The target was an Xcc1710-like domain-containing protein from a Chromatiales bacterium.

Target sequence: MQFNREQSGGNIIRSFSAGELRINDAIFTNHVIVSTDTIIENWSPEKIMNLSIADFSEVLSATPEVIVFGTGITQTFPPGALMTDILRQGVGFEVMDTGAACRTFNILAAEQRNVIAALLVR

Starting nanobody, numbered sequentially along the chain: EVQLVESGGGLVQPGGSLRLSCAASGVTGSALAMGWFRQAPGKGREFVATHVTLDGSERTNYADSVKGRFTISRDNAGNSVYLQMNSLRAEDTAVYYCLFLILADDPGGDIGLYWGQGTQVTVSS

Predicted structure:
């Protein structure tokens, strides 16, 4: 019996440190997008100050209730235009450091919310 | 090893009340979230309520079907979570499970999700 696994078989983010993210039994060193049932490993966003809606197009196509954006070890604010563009689509957008994003994702996913985490692993 | 034990279930008439308790033992970290879920026969596990403590803030959340009737609370130590269920209805009949999301104290410690074994609530006239 695994006490650390949600019974639905969904993704749980186990730990994060600089350059390393553990989801269930797998380790990732690249930037990732995580939902309750999928992980997208080939996410290559622009630098934070140059982020645009295009960097989130795949995430937005999944129509989440909220995107939790983890910006790395420390919180860094993306351009205000990005937040406005995402919010206009009726999608929540929460920006925080990646450690906080992992914890927030785990909680919202456990509450069966339609959440996607976009995580910079650095 | 973290273990969760639910109690307080039983048979009650419609309009009645029950109070569920869940005691956690073996916790060596911080509970980021505590909650209640339920599963009726032939259905999937359904969210009922959570109490979240994250980054210095606290919040509760409830499924729409129980808002105004159910109240989640916890003890000060964070090792027990409760569900006060008022104005019970037949559709509240289910096995109720508690859930803890725990951040381990160890350096590099993992976040773990733990479930109890459940307590039966039956609402019947």
């Amino acid at each position: 019996m695994q006490f650390n696994r949600e019974q639905s078989g969904g993704n749980i983010i186990r730990s994060f440190s600089a350059g390393e993210l553990r989801i269930n039994d797998a380790i990732f060193t690249n930037h990732v997008i995580v939902s309750t049932d999928t992980i997208i490993e080939n996410w290559s966003p622009e630098k934070i100050m140059n982020l645009s809606i295009a960097d989130f197009s795949e995430v937005l196509s999944a129509t989440p209730e909220v995107i939790v954006f983890g910006t790395g070890i420390t919180q860094t604010f993306p351009p205000g235009a990005l937040m406005t563009d995402i919010l206009r689509q009726g999608v929540g957008f929460e920006v925080m450091d990646t450690g906080a994003a992992c914890r927030t994702f785990n909680i919202l996913a456990a509450e069966q919310r339609n959440v996607i985490a976009a995580l910079l692993v650095r | 090893e973290v273990q969760l034990v639910e109690s307080g279930g039983g048979l009650v008439q419609p309009g009645g009340s029950l109070r569920l308790s869940c005691a956690a033992s073996g916790v060596t970290g911080s509970a980021l979230a505590m909650g209640w879920f339920r599963q009726a026969p032939g259905k999937g596990r359904e969210f009922v309520a959570t109490h979240v403590t994250l980054d210095g803030s606290e919040r509760t959340n409830y499924a729409d079907s129980v808002k105004g009737r159910f109240t989640i609370s916890r003890d000060n130590a964070g090792n027990s979570v409760y569900l006060q269920m008022n104005s019970l209805r037949a559709e509240d009949t289910a096995v109720y499970y508690c859930l803890f999301l725990i951040l381990a104290d160890d350096p590099g410690g993992d976040i773990g999700l733990y479930w109890g074994q459940g307590t039966q609530v039956t609402v019947s006239s």

Every structure here, and every verdict on whether binding rose, fell or held steady, came from computation rather than measurement.

The first mutant was Thr50→Trp, in the binder's CDR2. The threonine hydrogen-bonded to the target's Glu111 and rested against it. The variant showed much poorer predicted binding, and no reliable complex could be modelled. Tryptophan probably brought too much bulk while removing a hydroxyl suited to the glutamate.

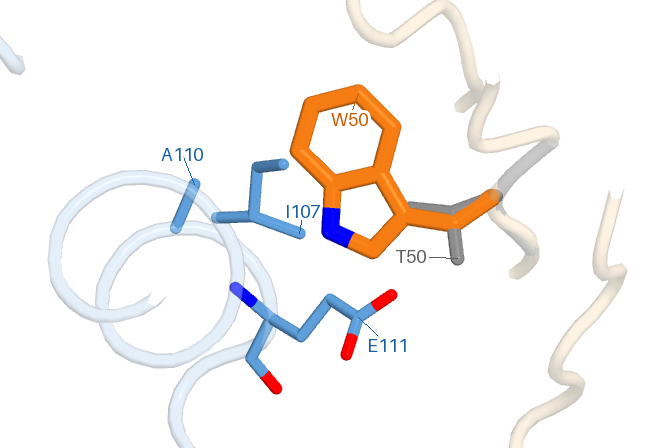
Thr50→Trp laid onto the earlier design's pose, with the old side chain in gray, the new one in orange and the target's Ile107, Ala110 and Glu111 in blue. The close-ups each come from a single predicted structure, whose polar contacts are dashed; the text follows the consensus of the predictions, so the two can differ.

Thr50→Val kept the threonine's size and branching beside the target's Glu111, but swapped its hydroxyl for a methyl group. The complex was predicted to be far less stable than the incumbent's, again with no trustworthy arrangement. Since the shape hardly changed, the hydrogen bond itself seemed to matter.

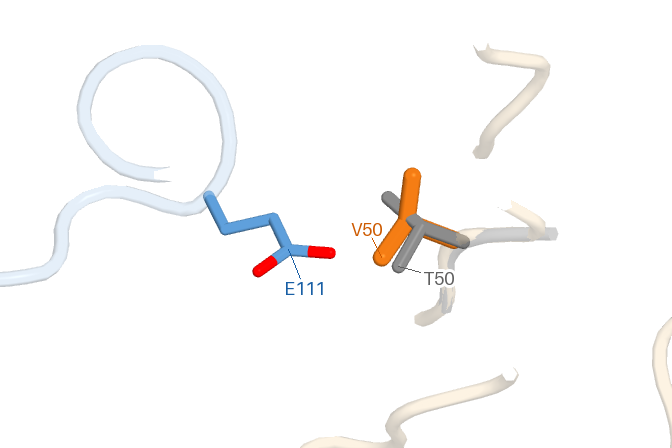
Thr50→Val superimposed on the earlier design's pose, beside the target's Glu111.

Gly112→Ile changed a CDR3 residue that only grazed the target's Arg14. Computed binding dropped sharply, and the binder's placement became uncertain. So faint a contact did not explain the loss, though the loop may have needed glycine's flexibility or small size.

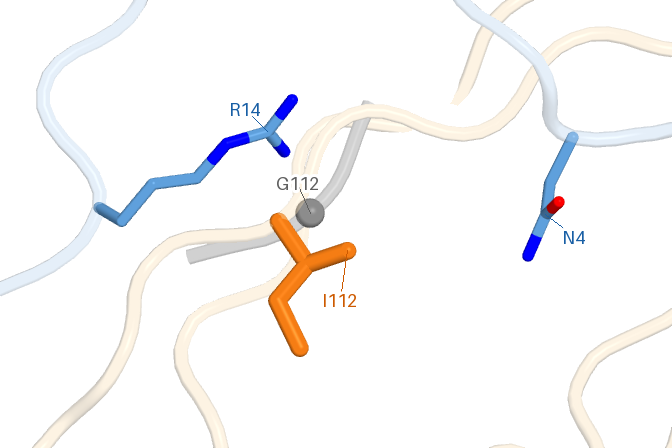
Gly112→Ile with the target's Asn4 and Arg14.

Leu101→Ala shortened a CDR3 side chain that lay against Asn106 on the target's helix. The mutation was predicted to be very harmful to binding and yielded no dependable structure. Alanine probably left a gap where the leucine had filled space between the proteins.

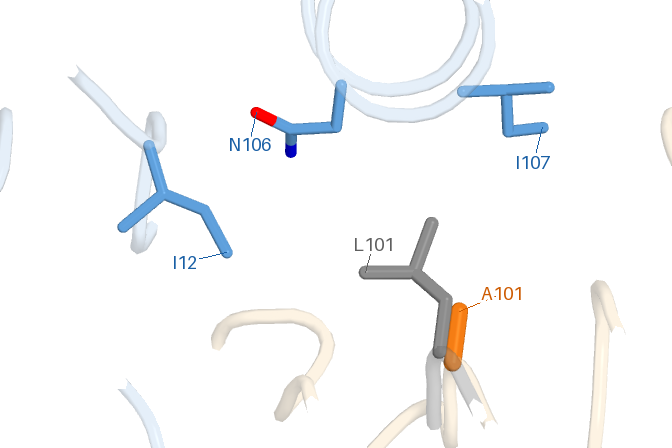
Leu101→Ala laid onto the earlier design's pose, near the target's Ile12, Asn106 and Ile107.

Leu32→Asn + Asp110→Ser altered two binder loops. In CDR1, Leu32 leaned on the target's Arg103, and in CDR3, Asp110 formed a salt bridge with the target's Arg22. Modelled engagement was greatly reduced relative to the incumbent, with no clear binding mode. The pair gave up both a nonpolar surface and a charge, and either could have been responsible.

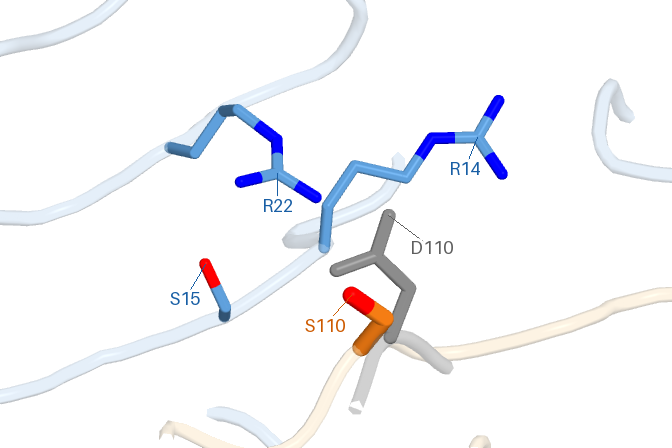
Asp110→Ser superimposed on the earlier design's pose, with the target's Arg14, Ser15 and Arg22.

Leu54→His + Tyr114→Trp came next. Leu54, in CDR2, met the target's Ile107, while Tyr114, in CDR3, just brushed the target's Asn4. This variant showed much weaker predicted binding and could not be placed with confidence. Histidine may have been too polar a partner for isoleucine, but the larger ring at binder position 114 could also have interfered.

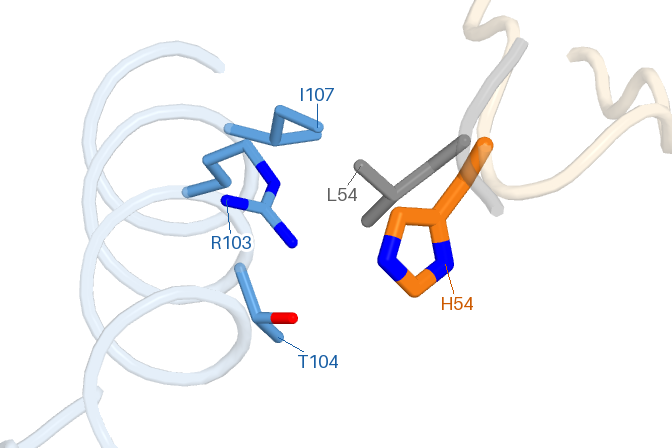
Leu54→His with the target's Arg103, Thr104 and Ile107.

Asp110→Ile, made alone, replaced the binder's partner for the target's Arg22. With it, the complex was expected to be far less stable, and no convincing structure emerged. Neither isoleucine nor the earlier serine could form a salt bridge, which suggested that a negative charge was valuable here.

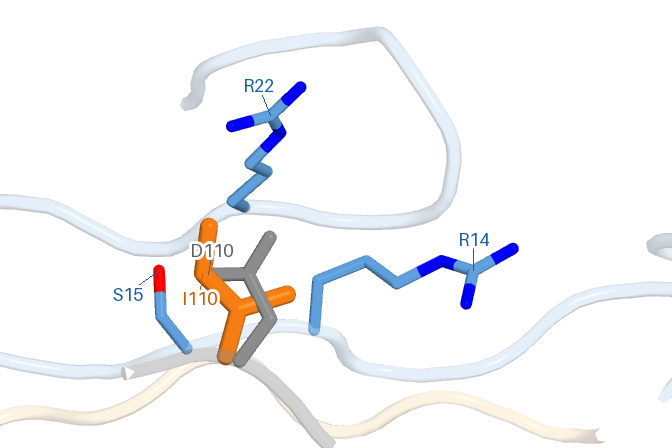
Asp110→Ile with the target's Arg14, Ser15 and Arg22.

Thr50→Ser + Tyr114→Leu trimmed the binder residue bonded to the target's Glu111 and removed the ring that skimmed the target's Asn4. Computed binding fell steeply, leaving the binder's position unresolved. Serine kept a hydroxyl, so threonine's methyl group may also have counted, although the loss could equally have come from the tyrosine mutation.

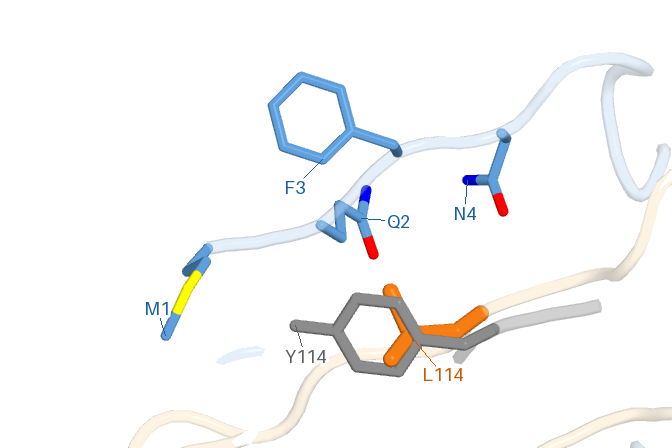
Tyr114→Leu with the target's Met1, Gln2, Phe3 and Asn4.

Leu113→Arg put a long, charged side chain in CDR3, where leucine had rested on the target's Ile12. It was predicted to be highly beneficial, and this mutant became the incumbent. The arginine hydrogen-bonded to the backbone of the target's Ser8, Gly9 and Gly10, and lay against Gly9 and Ile12. Elsewhere, the binder's Phe37 gained contact with the target's Ala110, and the binder's Ile111 with the target's Arg103. Arginine likely suited this loop because its stem preserved leucine's packing while its tip reached backbone carbonyls, which glycines leave accessible.

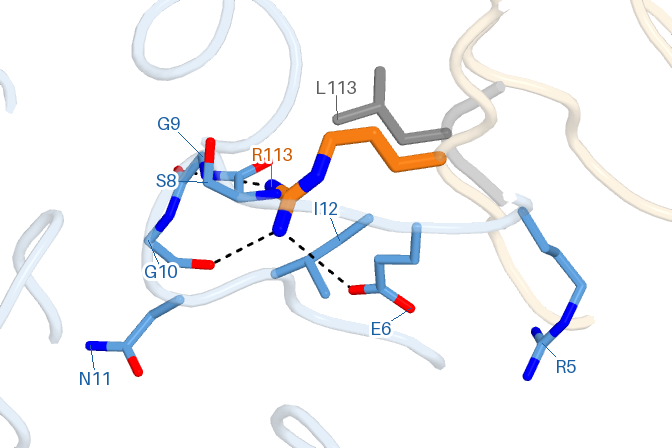
Leu113→Arg with the target's Arg5, Glu6, Ser8, Gly9, Gly10, Asn11 and Ile12.

On this new background, Thr50→Arg put a positive charge in place of the hydroxyl bonded to the target's Glu111. Modelled engagement was far below the incumbent's, and no credible complex formed. A salt bridge might have seemed possible, but arginine was probably too long. Taken together, the substitutions pointed to a site needing both threonine's compact shape and its hydroxyl.

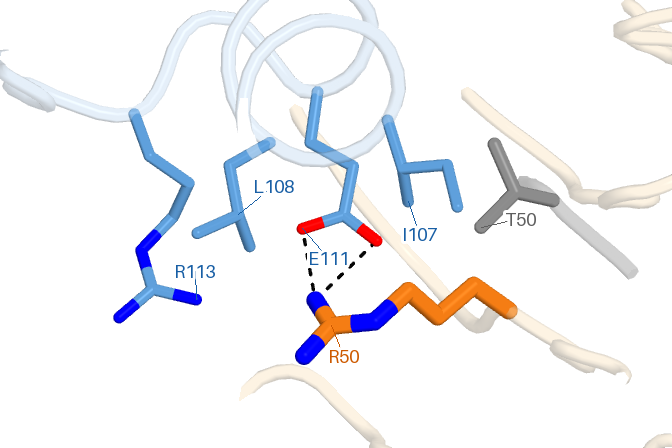
Thr50→Arg with the target's Ile107, Leu108, Glu111 and Arg113.

Leu32→Pro returned to the CDR1 residue that leaned on the target's Arg103. The variant showed much poorer predicted binding. Proline touched the target's Ile107 instead, and the binder's Val52 picked up the target's Glu111. Meanwhile the binder's framework lost ground: Phe37 left the target's Ala110, Phe47 left Glu111, and the backbone hydrogen bond between Arg45 and the target's Gln112 disappeared. Proline may have reshaped the loop and shifted the binder, and like asparagine it lacked leucine's nonpolar reach.

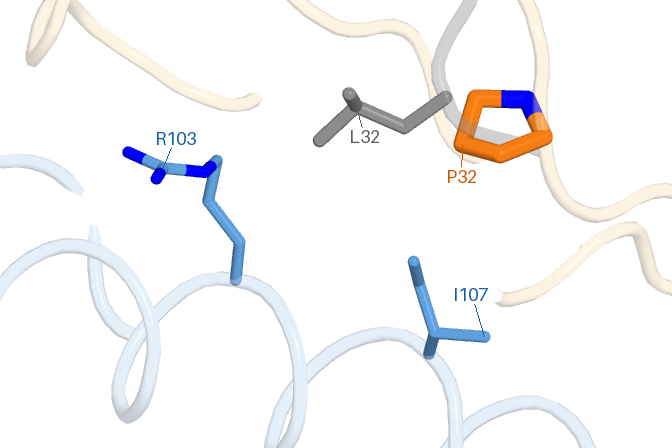
Leu32→Pro with the target's Arg103 and Ile107.

Arg113→Tyr replaced the binder side chain bonded to the backbone of the target's Ser8 to Gly10. The resulting complex was predicted to be far less stable. Tyrosine lay against the target's Ser8 and Ile12 and hydrogen-bonded to the backbone of Asn106, but the bonds to the loop were gone. Leucine, arginine and tyrosine all reached Ile12, so those loop bonds were the likeliest source of arginine's advantage.

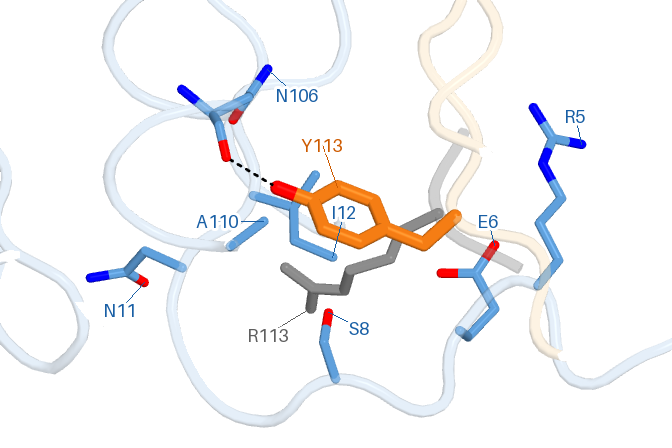
Arg113→Tyr with the target's Arg5, Glu6, Ser8, Asn11, Ile12, Asn106 and Ala110.

Ile111→Leu + Tyr114→Leu changed two CDR3 residues. The binder's Ile111 made backbone hydrogen bonds with the target's Arg14 and touched its Arg103, while Tyr114 had no consistent contact in the incumbent. Computed binding decreased substantially. Leu111 kept the hydrogen bonds but packed against the target's Arg14 and Asn106 instead of Arg103, and Leu114 found no steady partner. These modest shifts did not readily explain the loss. Every mutant lacking Tyr114 had fared badly, but each carried another mutation too.

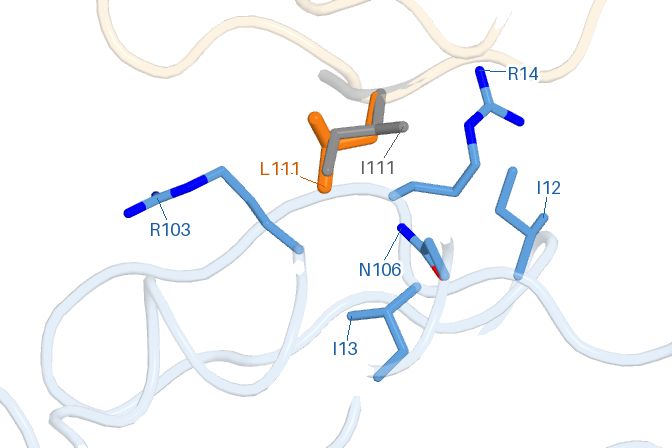
Ile111→Leu with the target's Ile12, Ile13, Arg14, Arg103 and Asn106.

Val52→Leu lengthened a CDR2 side chain that sat against the target's Ile107. This was predicted to be very harmful to binding. Leucine still reached Ile107, and the binder's Asn61 gained a hydrogen bond to the target's Glu111. However, the binder's Leu54 came away from Ile107, and its Arg59 lost a salt bridge with Glu111. The extra bulk probably pushed its neighbours out of position.

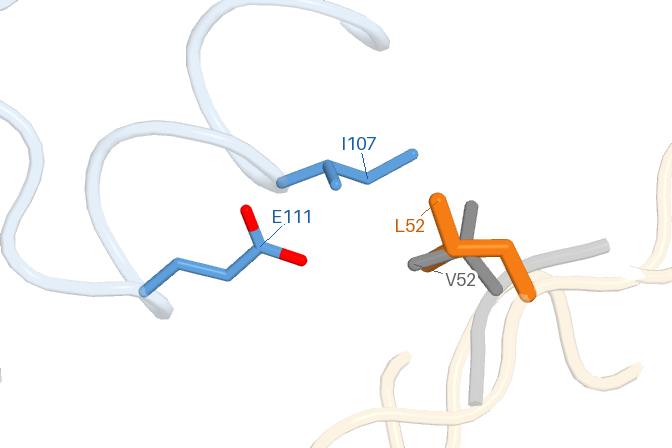
Val52→Leu with the target's Ile107 and Glu111.

Ala33→Leu enlarged a CDR1 residue that scarcely reached the target's Ile107. Modelled engagement improved, and the mutant took over as the incumbent. The leucine now nestled against Ile107, apparently filling spare room with nonpolar surface. Unlike position 52, this part of the binder seemed able to grow without displacing other contacts.

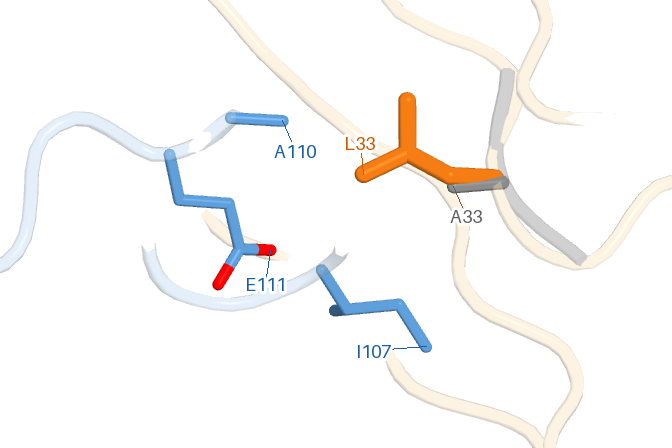
Ala33→Leu with the target's Ile107, Ala110 and Glu111.

Leu99→Met + Leu103→Glu changed two CDR3 residues with only glancing contacts, the binder's Leu99 with the target's Ala110 and the binder's Leu103 with the target's Arg103. The variant showed better predicted binding, and both mutations were kept. Methionine remained at the fringe of Ala110, while the glutamate formed a salt bridge with Arg103. That charge pairing was the more plausible cause, though neither mutation was tried alone.

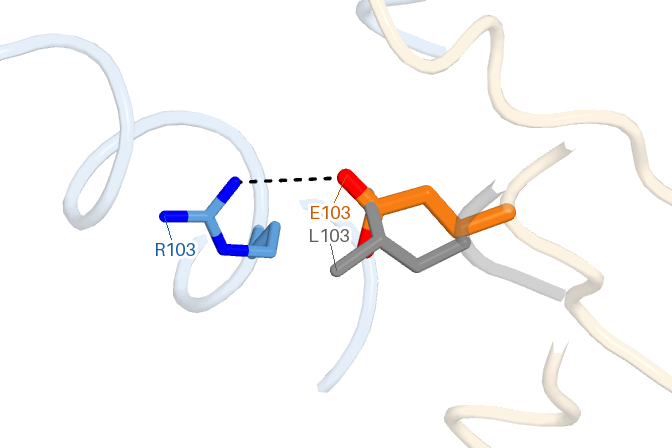
The binder's Leu103→Glu with the target's Arg103.

The best design overall carried Ala33→Leu + Leu99→Met + Leu103→Glu + Leu113→Arg. It was predicted to bind far better than the starting nanobody, with a confidently modelled interface.

Final sequence: EVQLVESGGGLVQPGGSLRLSCAASGVTGSALLMGWFRQAPGKGREFVATHVTLDGSERTNYADSVKGRFTISRDNAGNSVYLQMNSLRAEDTAVYYCMFLIEADDPGGDIGRYWGQGTQVTVSS

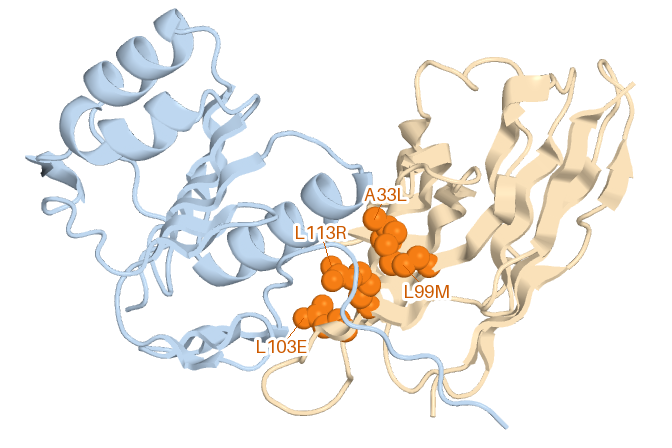
The whole final complex, with the target in pale blue, the binder in pale orange and the side chains that differ from the start as orange spheres.

Along the target's helix, the predictions favored closely fitted nonpolar side chains. The binder's Leu33, Val52 and Leu54 gathered around the target's Ile107, with Leu32 against Arg103 and Leu101 against Asn106. At the helix's end, the binder's framework residues Phe37, Arg45 and Phe47 held the target's Ala110 to Gln112, though they were never varied.

The predictions also favored specific partners for the target's charges: the binder's Thr50 and Arg59 for Glu111, its Asp110 for Arg22 and, less certainly, its Glu103 for Arg103. The largest predicted gain came from arginine at binder position 113, which bonded to the backbone of the target's glycine-rich loop while covering Ile12. Nearby, the binder's Ile111 paired backbones with the target's Arg14, and in the final model the binder's Tyr114 hydrogen-bonded to the target's Arg5.

On the binder, the predictions argued against replacing Thr50, enlarging Val52 or Gly112, shrinking Leu101, putting proline at position 32, or giving up Asp110 or Arg113. They favored keeping those residues and adding hydrogen bonds, nonpolar packing or a complementary charge where the existing side chain left a nearby part of the target unused.